Target, the Piso0_002712 protein from Debaryomycetaceae (possibly a single domain of it): MILSPAEKDIDRQIREWQKKKDMIVKAVRYKKTNESERIDQLICKWRDVCQSASNYLLNSMQLKIMHSGGYRVWKEKNARKDVDRAQEQEQRIEELNDLVNSEEFGDLSTLEQSDIMDHLHDLSKDSLTDTEDNNEEEEFTMQMLYKILNIDYDIVYP

Starting binder, a 65-residue minibinder: VEEEEEEEAAFALRIIEEADDDDDLDDVLFILIGAAQMLRALKNGKSSAPRFDYRFFRRLRLRLS

The predicted pose of the binder on its target:
Amino acid sequence: MILSPAEKDIDRQIREWQKKKDMIVKAVRYKKTNESERIDQLICKWRDVCQSASNYLLNSMQLKIMHSGGYRVWKEKNARKDVDRAQEQEQRIEELNDLVNSEEFGDLSTLEQSDIMDHLHDLSKDSLTDTEDNNEEEEFTMQMLYKILNIDYDIVYP
Amino acid sequence: VEEEEEEEAAFALRIIEEADDDDDLDDVLFILIGAAQMLRALKNGKSSAPRFDYRFFRRLRLRLS
Repeated sequence: MILSPAEKDIDRQIREWQKKKDMIVKAVRYKKTNESERIDQLICKWRDVCQSASNYLLNSMQLKIMHSGGYRVWKEKNARKDVDRAQEQEQRIEELNDLVNSEEFGDLSTLEQSDIMDHLHDLSKDSLTDTEDNNEEEEFTMQMLYKILNIDYDIVYP
Repeated sequence: VEEEEEEEAAFALRIIEEADDDDDLDDVLFILIGAAQMLRALKNGKSSAPRFDYRFFRRLRLRLS
């Protein structure tokens, strides 16, 4: 099978572009591999920071709990704090809802209206508390600490 | 940029190792929240500095105290 001069030139151009593509793919893989290794090193360092800070905080909380009269006494005290916070936040949300529904709100600028709506949204989002898990446990644990802090336990302790 | 982040991590570890009282508890809490945000950003492949949520931090301080 004999190729015409035009077909030979097209075949040559294809081989040249394939060679360029192969070089670019190899260069991208090399760069991506080195960056990935450095990112993994940073992840390990910051994970170590998280674990060290968590160990300090856990120990500090366990000492506070012991000085408060034990886990049961501390848990009762925090349940009261959670109820008080929920009531206070409910009042704040009601006040913002009343403001949003008022005629004075319609007189505000668009920026002022947006700021108030953002604040209301943030308060609604912050209302989540995790009091349900504490009924069966005998001590304060790292998993409890991470629930309070709203940090994904699995990214720190894989 | 990445060299500066390694220095921040080493500095944060030193603060945690030297912490020994209730006044240092706020510093360690601040470090943990910032470190967790950095760890999440790195796992997502983002290099931009996370915005620190000071309202959330204040709420956590009150809950933990």

The site is mostly helical. Binder helix 1 runs along target R38, L42, W46, V49 and S52. Helix 2 covers target I43, C50, A53, Y56 and L57 and reaches L149, I151 and I155, while helix 3 lies against target M61, I148 and L149. All structures and effects here come from computation, and none has been measured. Each mutant is compared with the baseline, the best design so far, and replacements always refer to the binder.

E6→M with L13→I leaves predicted affinity about the same. M6 gives up a salt bridge to target R38, keeps touching target L42 and adds K45, while I13 meets target V49 as leucine did. The starting design remains the baseline.

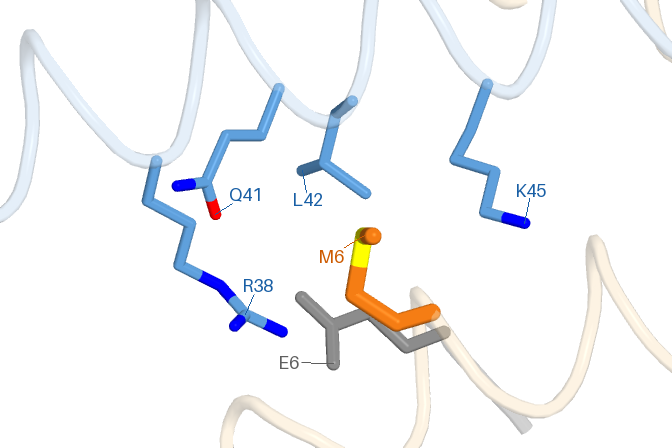
E6→M near target R38, L42 and K45, with the old side chain gray, the new one orange and target residues blue. Dashes in these pictures mark polar contacts in a single prediction; a bond that most other predictions lack is treated as absent in the text.

V28→E with L42→K lowers predicted affinity. E28 loses target A53 and puts a charge beside target Y56 and L57, and K42 only grazes target L42 and I43, where leucine rested. Both helix 2 positions probably suit nonpolar side chains.

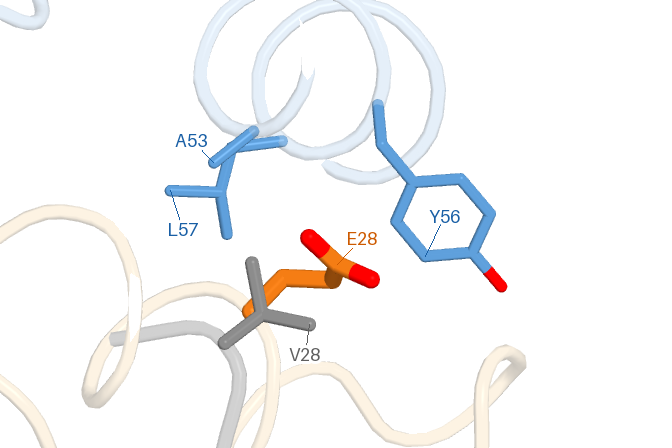
V28→E beside target A53, Y56 and L57.

For E5→F, L39→H and L42→I, predicted affinity is far lower. H39 hydrogen-bonds to the backbone of target I43 and I155 but loses V156. I42 trades target I43 for W46, and F5 settles on target L42. The new polar bonds may be poor compensation for leucine's fit.

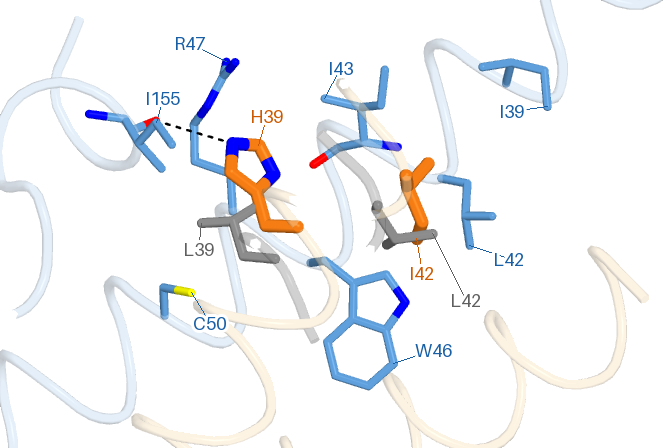
L39→H and L42→I among target L42, I43, W46, R47 and I155.

Predicted affinity decreases sharply with A9→L, D20→E and L39→K. Like histidine, K39 bonds to the target I155 backbone and loses V156, and it brings a positive charge toward target R47. L9 adds target K45 to its W46 contact, and loop position 20 stays peripheral. Position 39 is a shared suspect, though neither mutant isolates it.

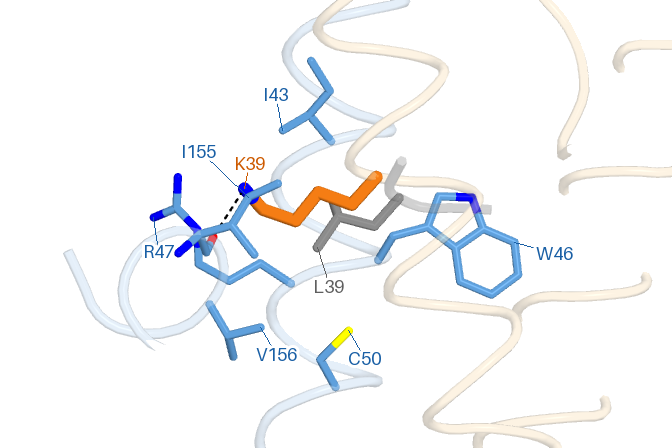
L39→K near target I43, R47, I155 and V156.

With A10→D, I16→V and I33→L, predicted affinity increases. D10 forms a salt bridge to target K45 and L33 reaches target L149, both from positions that had no steady contact. V16 keeps target S52 and A53. The additions plausibly outweigh the loss of binder E6's bridge to target R38, and this mutant becomes the baseline.

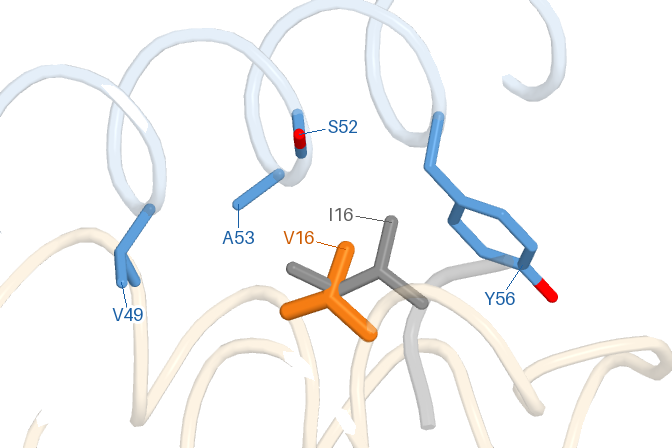
I16→V facing target V49, S52 and A53.

E2→L with L13→M gives higher predicted affinity. Leucine at 13 touched only target V49, whereas the longer, flexible methionine spans target D48, V49 and S52. L2 stays against target R38, and binder E6 regains its bridge to that arginine. Either change could contribute, and both join the baseline.

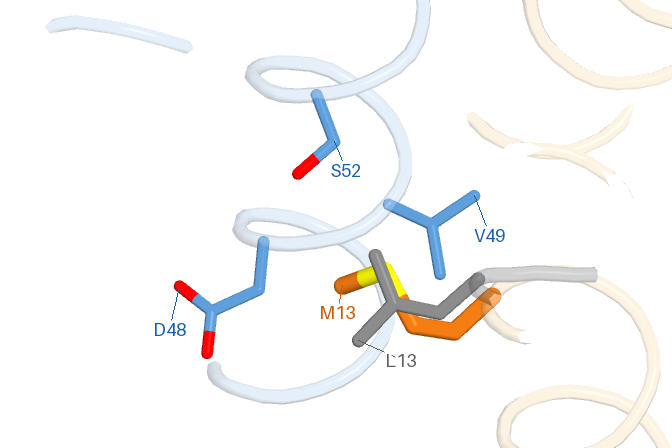
L13→M along target D48, V49 and S52.

Predicted affinity is lower for L25→V with D53→Q. The shorter V25, in helix 2, keeps target Y56 but no longer reaches L57. Position 53 has no steady contact in either form, so lost reach at 25 is the likelier cause.

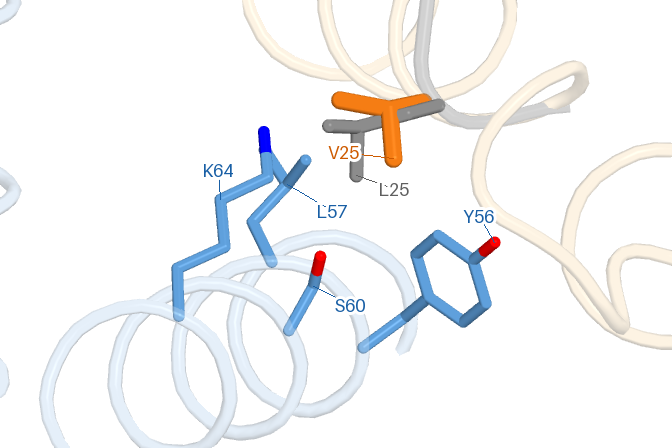
L25→V next to target Y56 and L57.

I15→V, D21→G and S47→T make little difference to predicted affinity. Positions 15 and 47 have no steady target contact before or after. Loop residue 21 hydrogen-bonds to target Y56 through the backbone, and glycine preserves that bond. The baseline is kept.

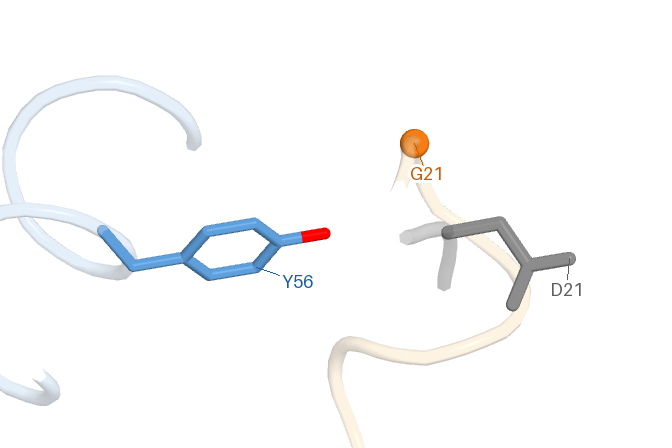
D21→G by target Y56.

E5→V, A9→G and L25→V together decrease predicted affinity. V5 adds target W46 to its L42 contact, but G9 nearly lets go of target K45 and W46, and V25 only brushes target Y56 and L57. Both shortened residues offer less packing surface, and glycine may also loosen helix 1.

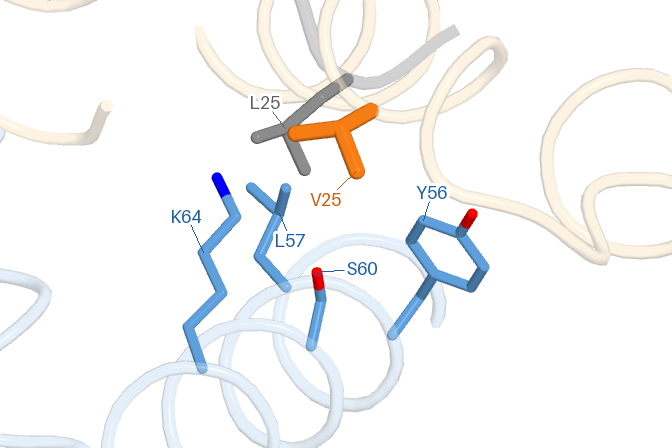
L25→V with target Y56, L57 and S60.

Predicted affinity holds steady with E5→V and K43→M. V5 again gains target W46, although binder A12 loses target W46 and V49. M43 lies on target I43 and I155 as lysine did, without the like charge near target R47. These shifts may be small or may cancel, and the baseline stands.

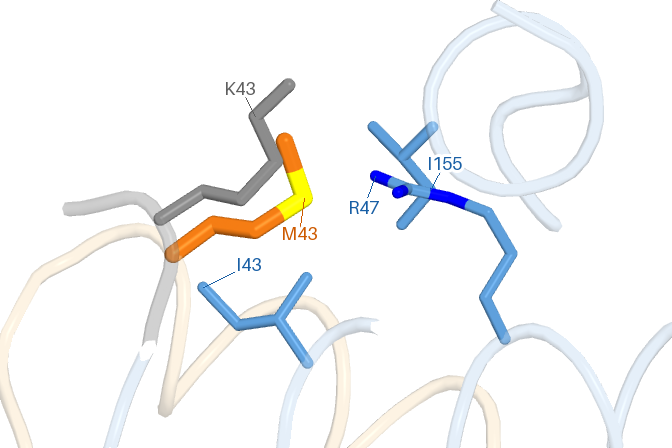
K43→M near target I43, R47 and I155.

E5→M with M13→L results in lower predicted affinity. M5 touches target L42 just as glutamate did, while L13 withdraws from target D48 and S52 to V49 alone. This supports the idea that methionine's reach matters at 13.

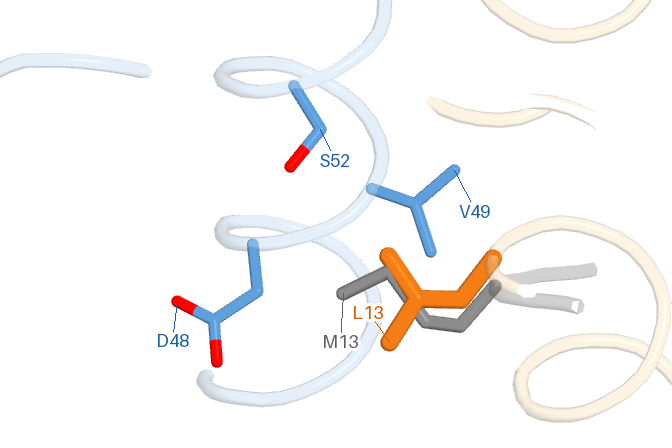
M13→L opposite target D48, V49 and S52.

M13→K, L39→R and L64→M lower predicted affinity. K13 retains only a faint contact with target V49. R39 bonds to the target I155 backbone, but loses V156 and sets its charge close to target R47. M64 extends from target M61 to S60 and K64, apparently too little to offset two charged residues at nonpolar contacts.

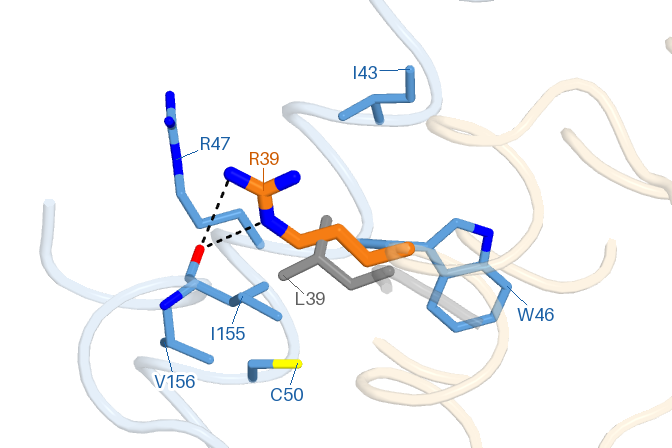
L39→R among target I43, R47, I155 and V156.

With I31→R, L33→W and A35→L, predicted affinity decreases steeply. R31 loses a faint contact with target V49, W33 leans on target I151, and L35 adds target C50 to W46 and V49. The binder shifts, and its E8, A9 and A12 all lose target W46. Added bulk, perhaps at the closely fitted position 35, may push helix 1 out of place.

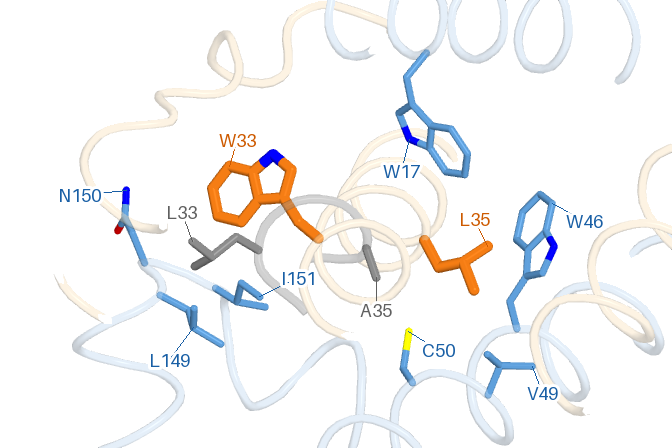
A35→L and L33→W near target W46, V49, C50 and I151.

Predicted affinity decreases for D24→S, L32→N and L64→V. Binder L32 filled a hydrophobic patch of target C50, A53, L57, L149 and I151. Asparagine keeps only A53 and L57 and hydrogen-bonds to target S54, probably a poor trade. S24 remains marginal, and V64 keeps target M61 while adding a backbone hydrogen bond with target K64.

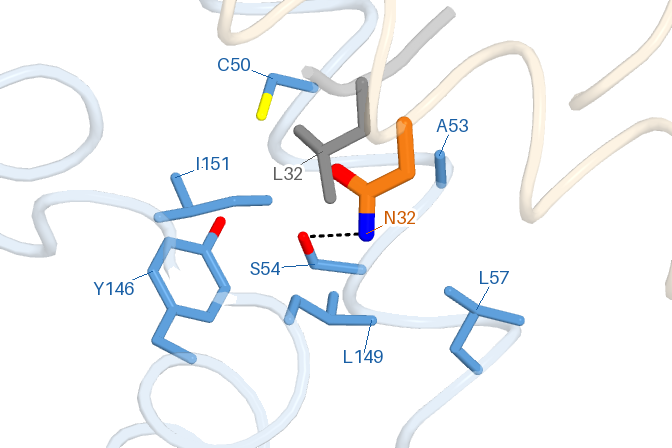
L32→N amid target C50, A53, S54, L57, L149 and I151.

D20→W, V28→W and R59→N give much lower predicted affinity. W28 touches target A53, Y56 and L57 as valine did, but binder M13 loses target S52 and binder V16 loses both S52 and A53, suggesting that the large ring wedges helix 1 away. N59 also forfeits a salt bridge to target D130, and W20 finds no steady partner.

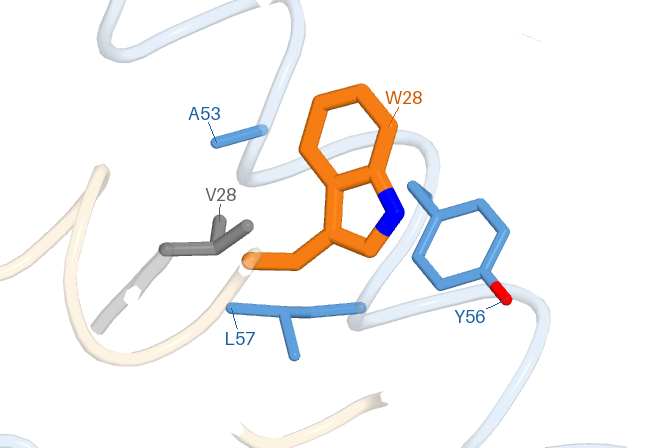
V28→W against target A53, Y56 and L57.

For A19→G, A36→I and R40→F, predicted affinity drops a long way. G19 nearly loses target Y56, F40 stays on target I155, and I36 adds target C50 to I151. Meanwhile binder L25 and L32 lose target L57, and L32 also loses target L149. The branched side chain at 36 may prop helix 2 off the surface.

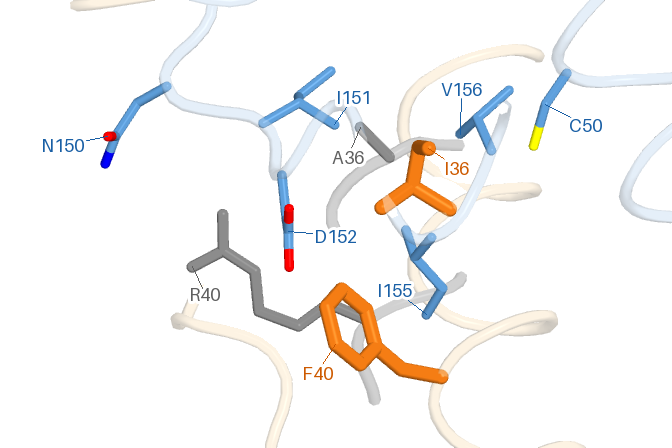
A36→I and R40→F near target C50, I151 and I155.

Predicted affinity is lower with I31→V, Y54→I and L62→R. Position 31 still only grazes target V49, and 54 has no steady contact either way. R62 newly touches target R85, which could be repulsive, but the contacts offer no clear explanation.

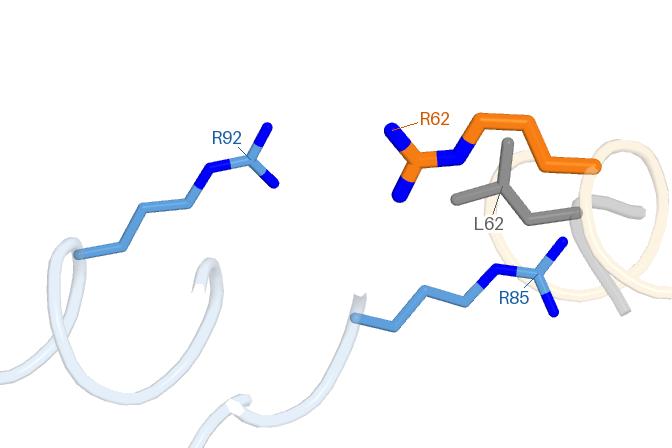
L62→R near target R85 and R92.

D27→N with K43→M leaves predicted affinity essentially unchanged. Position 27 has no steady contact in either form, and M43 again keeps target I43 and I155. Removing the charge near target R47 brings no evident benefit, so the baseline stays.

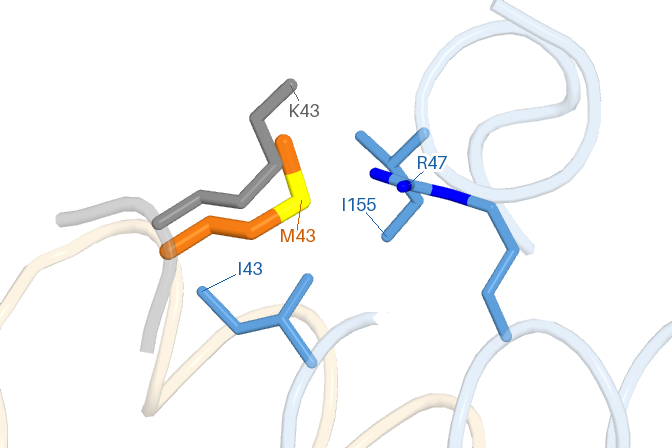
K43→M beside target I43, R47 and I155.

The best design carries E2→L, A10→D, L13→M, I16→V and I33→L. Its predicted affinity is far higher than that of the start, and its interface is modelled with confidence.

Final binder: VLEEEEEEADFAMRIVEEADDDDDLDDVLFILLGAAQMLRALKNGKSSAPRFDYRFFRRLRLRLS

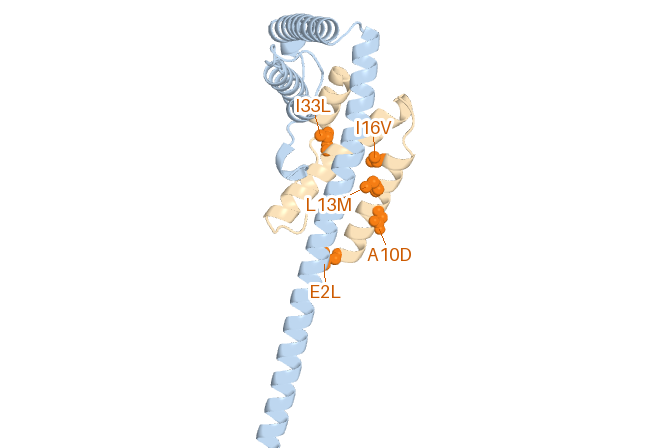
The final complex, with the target pale blue, the binder pale orange and side chains that differ from the start as orange spheres.

Because the replacements came in groups, the preferences at single positions are inferences. The predictions favor a nonpolar, closely fitted helix 2. Binder L32 fills the patch from target C50 to I151, L39 sits among target I43, I155 and V156, and L42 meets target L42 and I43. Binder L25 and V28 cover target Y56 and L57. On helix 1, they favor alanine at 9 against target W46, methionine at 13 across target D48 to S52, and aspartate at 10 for target K45. Binder R59 is worth keeping opposite target D130.

The predictions disfavor polar or charged residues at binder 28, 32, 39 and 42, even where new hydrogen bonds form, and lysine at 13. They also argue against extra bulk at 28, 35 and 36, shortening L25, and glycine at 9 or 19. Binder positions 15, 21, 27, 43 and 47 tolerate the replacements tried.